A binder for this site on a NusG-like N-terminal domain-containing protein from Gammaproteobacteria must cover oily aromatic and aliphatic side chains while accommodating the polar and charged groups among them. Burying the former pays, but stripping water from the latter has a cost. The structures and binding effects described here all come from computation, and none is measured.

The target sequence is: MTWYDLQHKPAQGDRALAHLQNQDVDCFYPKVQVEKIKSGKRAQKLEPLFRGYMFVNLEQTDPNWAKIRSTRGVLRVVSFANKPAAISDEIIQHVKDSLNAITQQGGLKHGEAVQMSEGAFEGINAVFQAYDGEERAIVLISFMQKHQRVKVPVSAIKR

The starting design, a 92-residue helical minibinder, is: QSPFERFEEMLRRILSRFRRRFPRVPPEVQRRLEAIARRILGLFAEIRRLAQQPPNPGTRFMQDYLGILAMILLHEVDRLLEEDAERQRRRQ

The binder's third helix initially supplies most of the contact. At each step, a script swaps binder residues in the current lead, the best design so far.

## Step 1: Two leucines

True or false: is Leu66Val+Leu74Val predicted to favor binding over the starting design? False; it strongly disfavors binding in the model.

In the third helix, Leu74 rests on the target's Phe80, while Leu66 has no lasting partner. The variant cannot be placed reliably, so its contacts are unknown. Valine is shorter and, being branched at its beta carbon, less suited to helices, which could matter at either position.

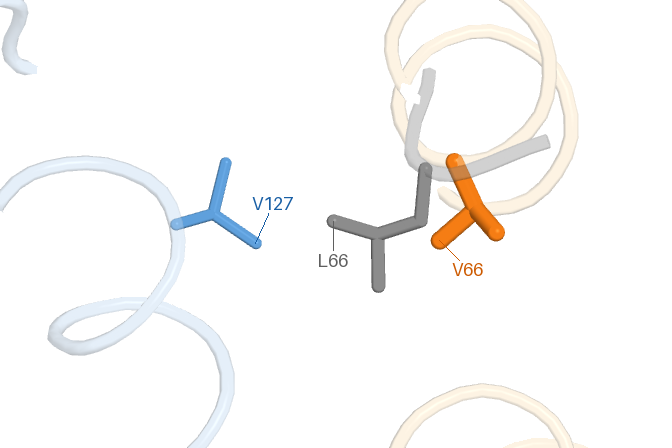
Leu66Val near target Val127, with the variant laid onto the earlier pose, the old side chain gray, the new one orange and target residues blue. In every panel, a dashed line is a polar contact in that particular model; a bond that most other predictions lack is treated as absent in the text.

## Step 2: Moving a proline

Does Glu46Pro+Arg49Ala+Pro57Ala weaken predicted binding? Yes, it does.

Positions 46 and 49, in the second helix, lack steady target contacts before and after. Pro57, in the third, grazes the target's Ser98, and alanine does not. The binder shifts, taking Met10 and Ile14 off target Phe80 and Tyr65 off target Leu140. Proline may distort the second helix, though no swap is tested alone.

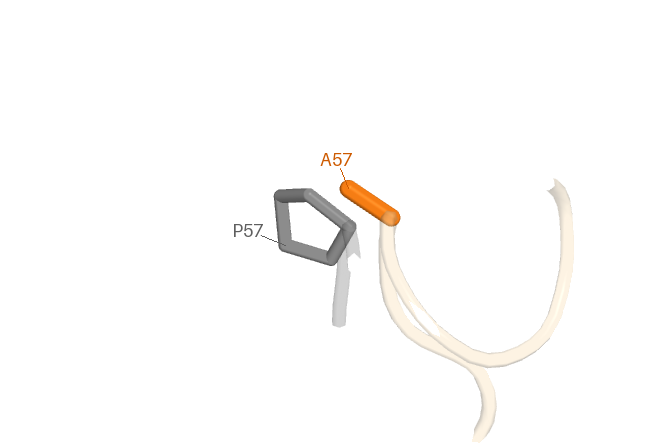
Pro57Ala, with the old binder laid onto the new pose and no target residue close enough to draw.

## Step 3: An aromatic and an isomer

How does Arg39Phe+Ile72Leu affect predicted affinity? It decreases sharply.

Ile72, in the third helix, nestles against the target's Phe50 and Tyr53, while Arg39, in the second, makes no steady contact. No trustworthy binding arrangement emerges for the variant. Leucine's different branching may fit those rings poorly, but the new phenylalanine could equally be responsible.

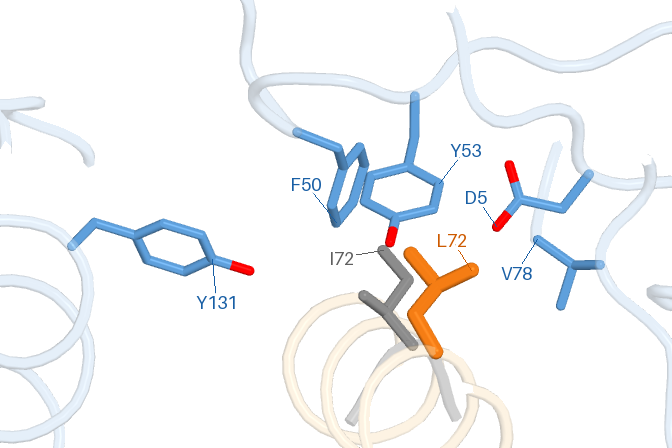
Ile72Leu amid target Asp5, Phe50, Tyr53, Val78 and Tyr131, with the variant laid onto the earlier pose.

## Step 4: Hydroxyl groups

What is the call on Phe4Tyr+Asn56Ser+His75Tyr: keep, cut or indifferent? Keep; predicted binding improves, and this becomes the current lead.

His75, in the third helix, lies against the target's Val78 and Phe80. Tyrosine retains both, reaches target Tyr53 and hydrogen-bonds to target Gln7 and Arg76. A ring tipped with a hydroxyl seems well matched to this border between oily and polar surface, although the three swaps share the credit. Position 4 stays out of contact, the loop residue Ser56 brushes target Glu122, and a shift separates the binder's Tyr65 from target Leu140.

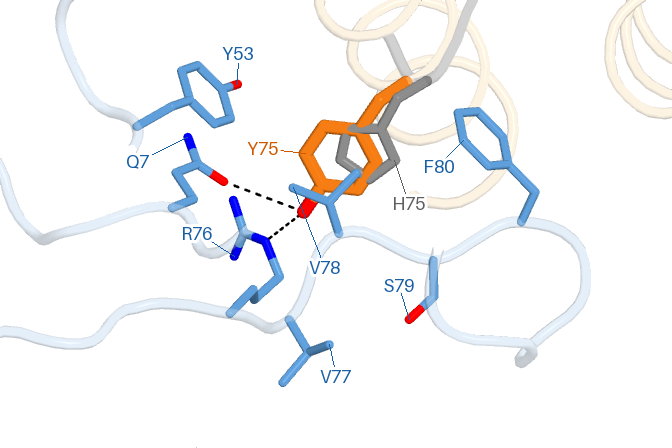
His75Tyr with target Gln7, Tyr53, Arg76, Val77, Val78, Ser79 and Phe80.

## Step 5: Two acids

Is Glu5Asp+Asp64Ala predicted to be affinity-enhancing, affinity-reducing or neutral? Affinity-enhancing, so both swaps join the current lead.

Asp64, in the third helix, touches the target's Ile91 and hydrogen-bonds to its His94. Alanine keeps only the Ile91 contact, and the binder's Arg60 also loses its bond to His94. Meanwhile, the first helix settles Phe7 onto target Ile91 and Met10 onto target Ala85. Removing a charge beside an oily residue may outweigh the lost bonds. Binder position 5 stays out of contact, but its contribution cannot be excluded.

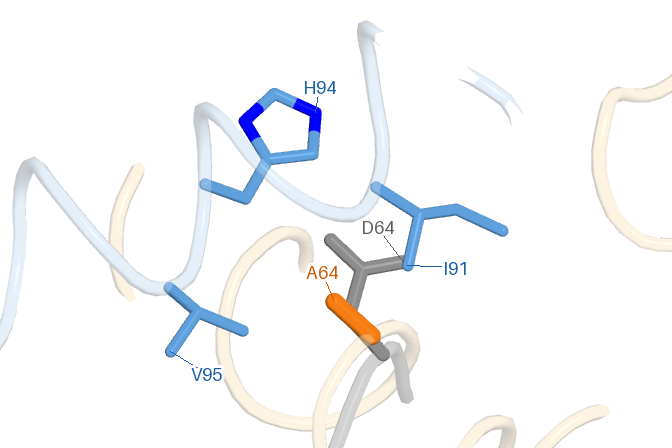
Asp64Ala beside target Ile91, His94 and Val95.

## Step 6: Valine, arginine and histidine

True or false: is Met10Val+Ile72Arg+Tyr75His expected to favor binding relative to the current lead? False; it is predicted to disfavor binding.

Arg72 stays against the target's Phe50 and Tyr53 and adds a salt bridge to its Asp5, which the binder's Met71 no longer touches. Val10 holds target Phe80 but misses Ala85. His75 trades tyrosine's hydrogen bonds for one to the backbone of target Ser79. The salt bridge evidently does not rescue the combination, perhaps because a charge among aromatic rings is costly to desolvate.

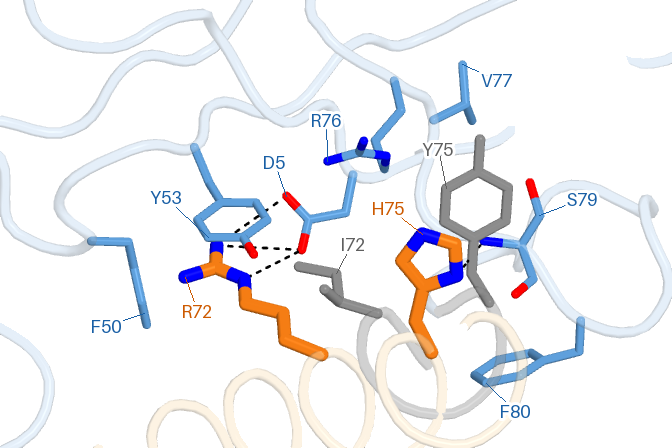
Tyr75His and Ile72Arg with target Asp5, Phe50, Tyr53, Arg76, Val77, Ser79 and Phe80.

## Step 7: Along the third helix

Does Ile68Leu+Leu74Phe+Tyr75His weaken binding in the model? Yes, predicted binding drops.

Leu68 keeps isoleucine's contacts with the target's Phe50, Phe55 and Ile91 and adds Ile87. Phe74 meets target Phe80, as leucine does. The clearest loss is at His75, which gives up target Gln7, Arg76 and Tyr53, though the binder's Met10 also leaves target Ala85. Losing tyrosine's reach is a plausible cause, but is not isolated.

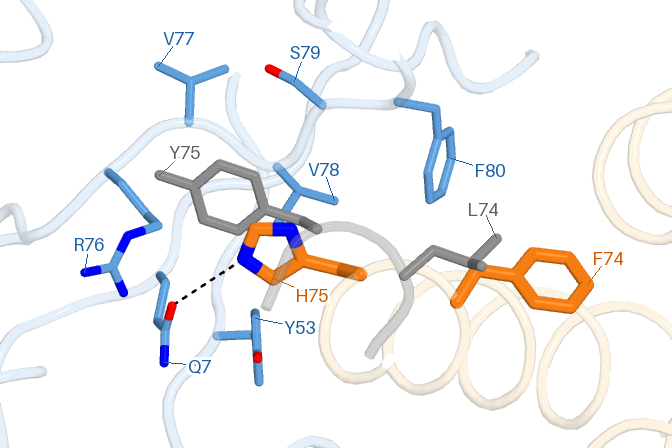
Tyr75His and Leu74Phe with target Gln7, Tyr53, Arg76, Val77, Val78, Ser79 and Phe80.

## Step 8: One swap per helix

What does Phe7Ile+Leu50Arg+Leu69Phe do to computed affinity? It lowers it greatly.

Phe7 sits against the target's Ile91, which the smaller isoleucine only skims, and the binder's Met10 slips off target Ala85. Position 69 merely grazes target Phe50 with either side chain, and binder position 50 has no steady partner. Looser packing by the first helix may contribute, but these modest changes do not fully explain so large a drop.

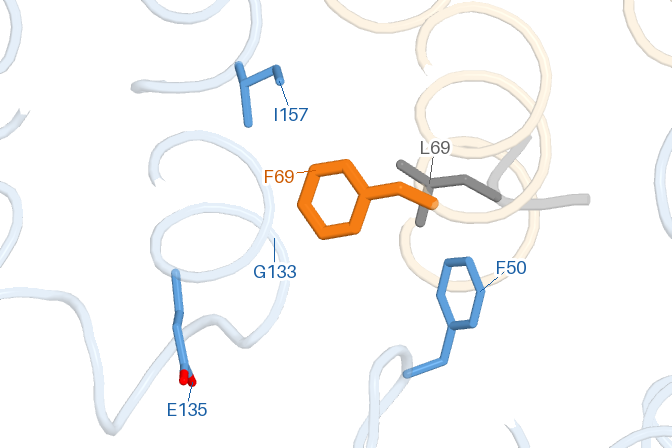
Leu69Phe with target Phe50, Gly133, Glu135 and Ile157.

## Step 9: Around the loop

Should Gln53Glu+Gly58Ala be kept or cut, or does it matter? Predicted binding is about flat, and the current lead stays.

Gln53, in a binder loop, loses its faint touch on the target's Ala120 as glutamate, while Ala58, early in the third helix, acquires one. As the binder shifts, Arg39 forms a salt bridge with target Glu134 and Phe61 reaches target Ile124, but Tyr75 loses its bond to target Gln7. Gains and losses may cancel.

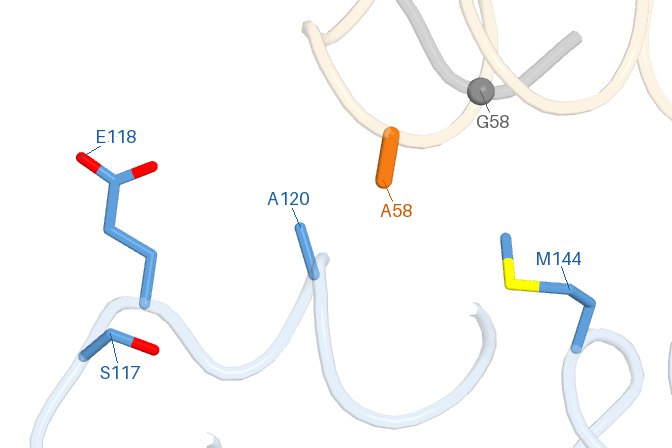
Gly58Ala with target Ser117, Glu118, Ala120 and Met144.

## Step 10: Changing charges

Would the model class Tyr75Glu+Arg79Ile as enhancing, reducing or neutral for affinity? Roughly neutral, so neither swap is carried forward.

The binder's Arg79 lies against the target's Arg76, positive beside positive. Isoleucine removes that pairing and makes only glancing contact. Glu75 forms a salt bridge with the same arginine and bonds to the backbone of target Ser79, but gives up target Gln7 and Tyr53. The binder's Ile72 also leaves target Phe50. Better charge matching may offset lost packing, suggesting that tyrosine is not the only option here.

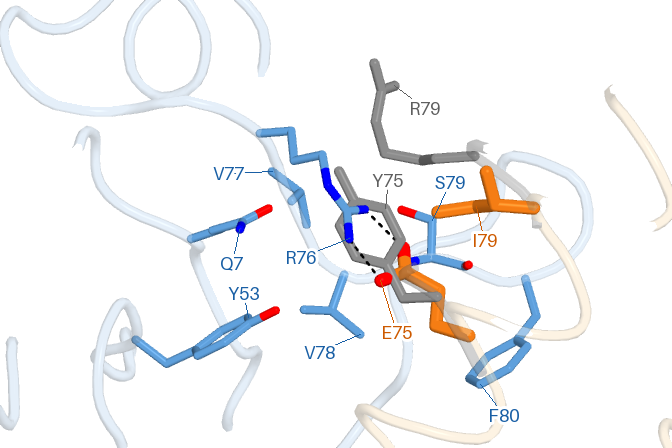
Tyr75Glu and Arg79Ile with target Gln7, Tyr53, Arg76, Val77, Val78, Ser79 and Phe80.

## Step 11: Positions 64 and 75

True or false: does Ala64Asp+Tyr75His favor binding in the prediction? False; modelled binding is far weaker.

Both swaps restore starting residues. Asp64 touches the target's Ile91 without recovering its bond to target His94, so its charge may go uncompensated. His75 bonds to the backbone of target Ser79 but loses target Gln7, Arg76 and Tyr53. The result supports these positions as contributors to the earlier gains, without separating them.

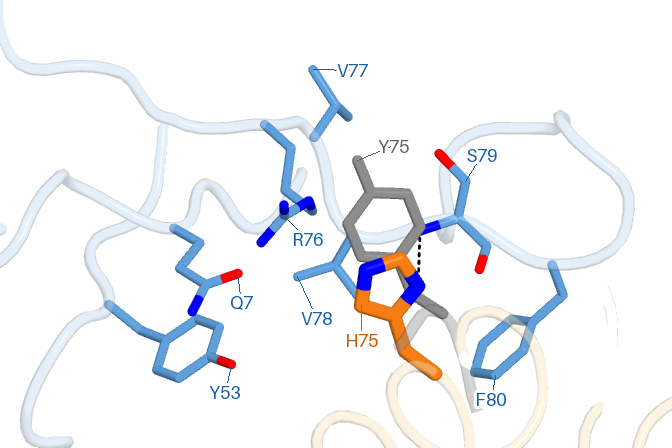
Tyr75His with target Gln7, Tyr53, Arg76, Val77, Val78, Ser79 and Phe80.

## Step 12: The second helix

Is Leu43Asn expected to weaken binding? No, it strengthens predicted binding and becomes the current lead.

Neither side chain makes steady contact with the target, yet the first helix repositions. Its Tyr4 now leans on and hydrogen-bonds to target His94, and Phe7 gains target Ile87, while Met10 leaves target Phe80 and Ala85. This lone swap earns the credit, presumably by altering how the binder's helices sit together.

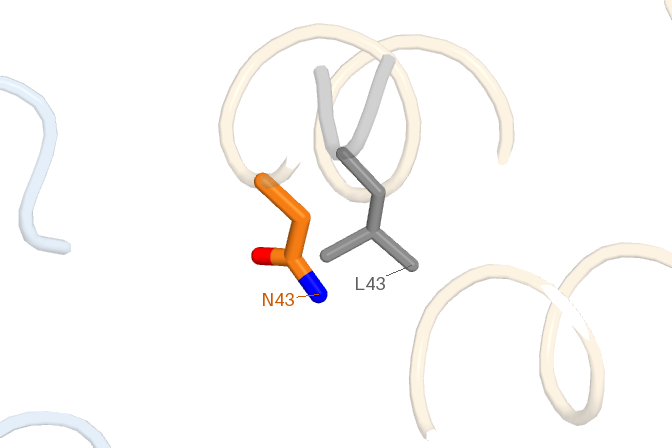
Leu43Asn, with no target residue close enough to draw.

## Step 13: Both ends of the binder

How does predicted affinity respond to Pro3Met+Tyr75His? It falls steeply.

Pro3, at the start of the first helix, rests on the target's Glu90 and Ile91, whereas methionine keeps only Ile91. His75 retains just target Val78 and Phe80. The binder adopts a different pose, possibly because both ends of the interface lose their grip together.

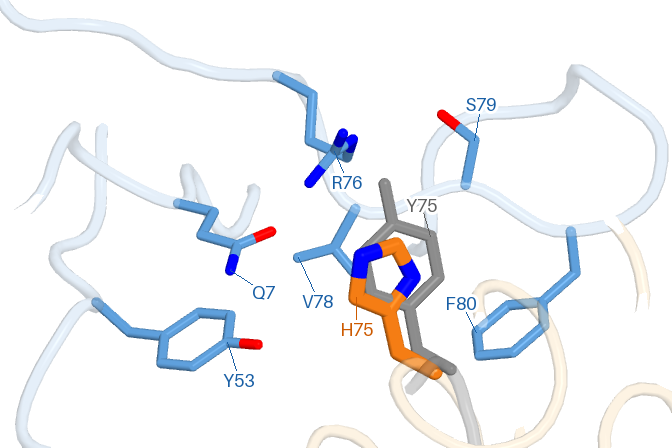
Tyr75His with target Gln7, Tyr53, Arg76, Val78, Ser79 and Phe80, the old binder laid onto the new pose.

## Step 14: Positions 71 and 74

Is Met71Arg+Leu74Phe a keep, a cut or a toss-up? Cut; predicted binding worsens greatly.

Met71 spans the target's Asp5, Phe80, Ala85 and Ile87. Arginine bonds to the backbone of target Ala86 but abandons Asp5 and Phe80, and Phe74 only brushes that ring. The binder's Tyr4 also loses target His94. New backbone bonds at target Glu122 do not compensate, suggesting that close nonpolar packing matters more here.

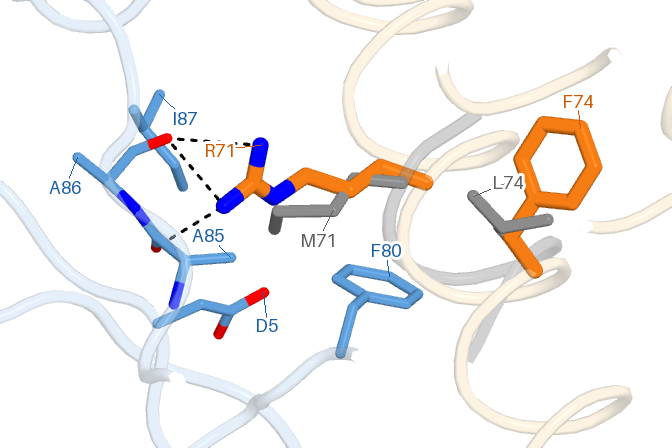
Met71Arg and Leu74Phe with target Asp5, Phe80, Ala85, Ala86 and Ile87.

## Step 15: Position 66

Where does Leu66Ile fall in predicted affinity: enhancing, reducing or neutral? Strongly reducing, so it is dropped.

Neither isomer contacts the target steadily. The binder nonetheless shifts, pulling Pro3 off target Glu90 and Ile91 and breaking Tyr4's bond to target His94. Its Leu69 gains target Phe50 and its Glu76 bonds to target Tyr53, to no avail. Beta branching may disturb the third helix or its packing, which would also fit the valine in step 1.

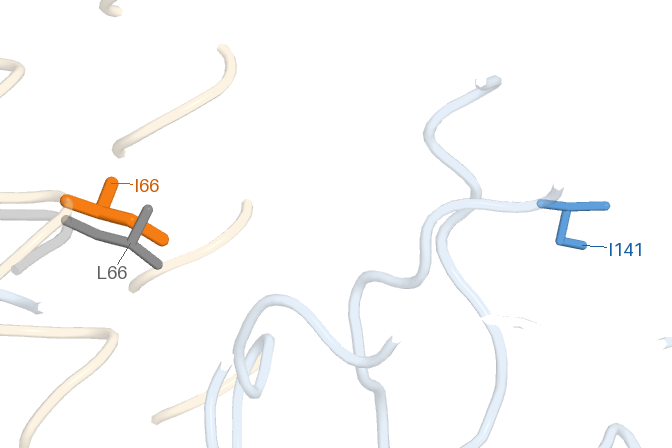
Leu66Ile near target Ile141.

## What the target wants

The best design comes from step 12 and carries Phe4Tyr+Glu5Asp+Leu43Asn+Asn56Ser+Asp64Ala+His75Tyr. It is predicted to bind far better than the start, with a confidently modelled interface.

Its sequence is: QSPYDRFEEMLRRILSRFRRRFPRVPPEVQRRLEAIARRILGNFAEIRRLAQQPPSPGTRFMQAYLGILAMILLYEVDRLLEEDAERQRRRQ

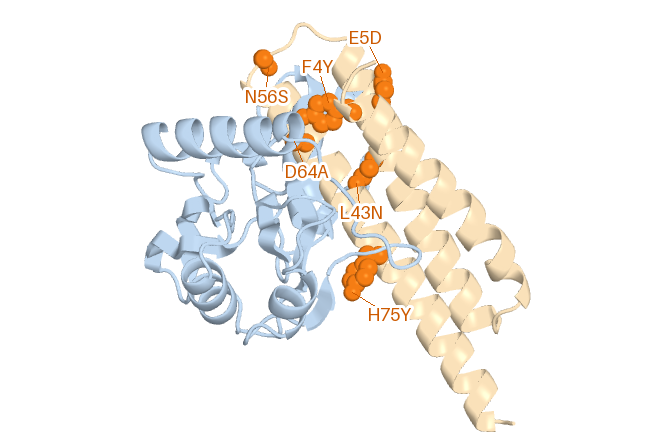
The final complex, with the target pale blue, the binder pale orange and side chains that differ from the start as orange spheres.

The predictions favor a largely nonpolar third helix. Its Phe61, Tyr65, Ile68 and Ile72 cover the target's Leu49, Phe50, Tyr53, Phe55, Ile91 and Val95, while Met71 and Leu74 meet target Phe80. Small, uncharged alanine appears to suit binder position 64. Position 75 seems to want a side chain that engages target Arg76 well: tyrosine, or glutamate when paired with isoleucine at 79. From the first helix, Pro3, Tyr4 and Phe7 hold the target's Glu90, Ile91 and His94 region, helped indirectly by Asn43.

The predictions disfavor beta branching at binder position 66. Less certainly, because these swaps come only in combinations, they discourage aspartate at 64, arginine at 71 or 72, replacing Leu74, and histidine at 75. Positions with no steady target contact also deserve care, since a single swap there can move predicted binding either way.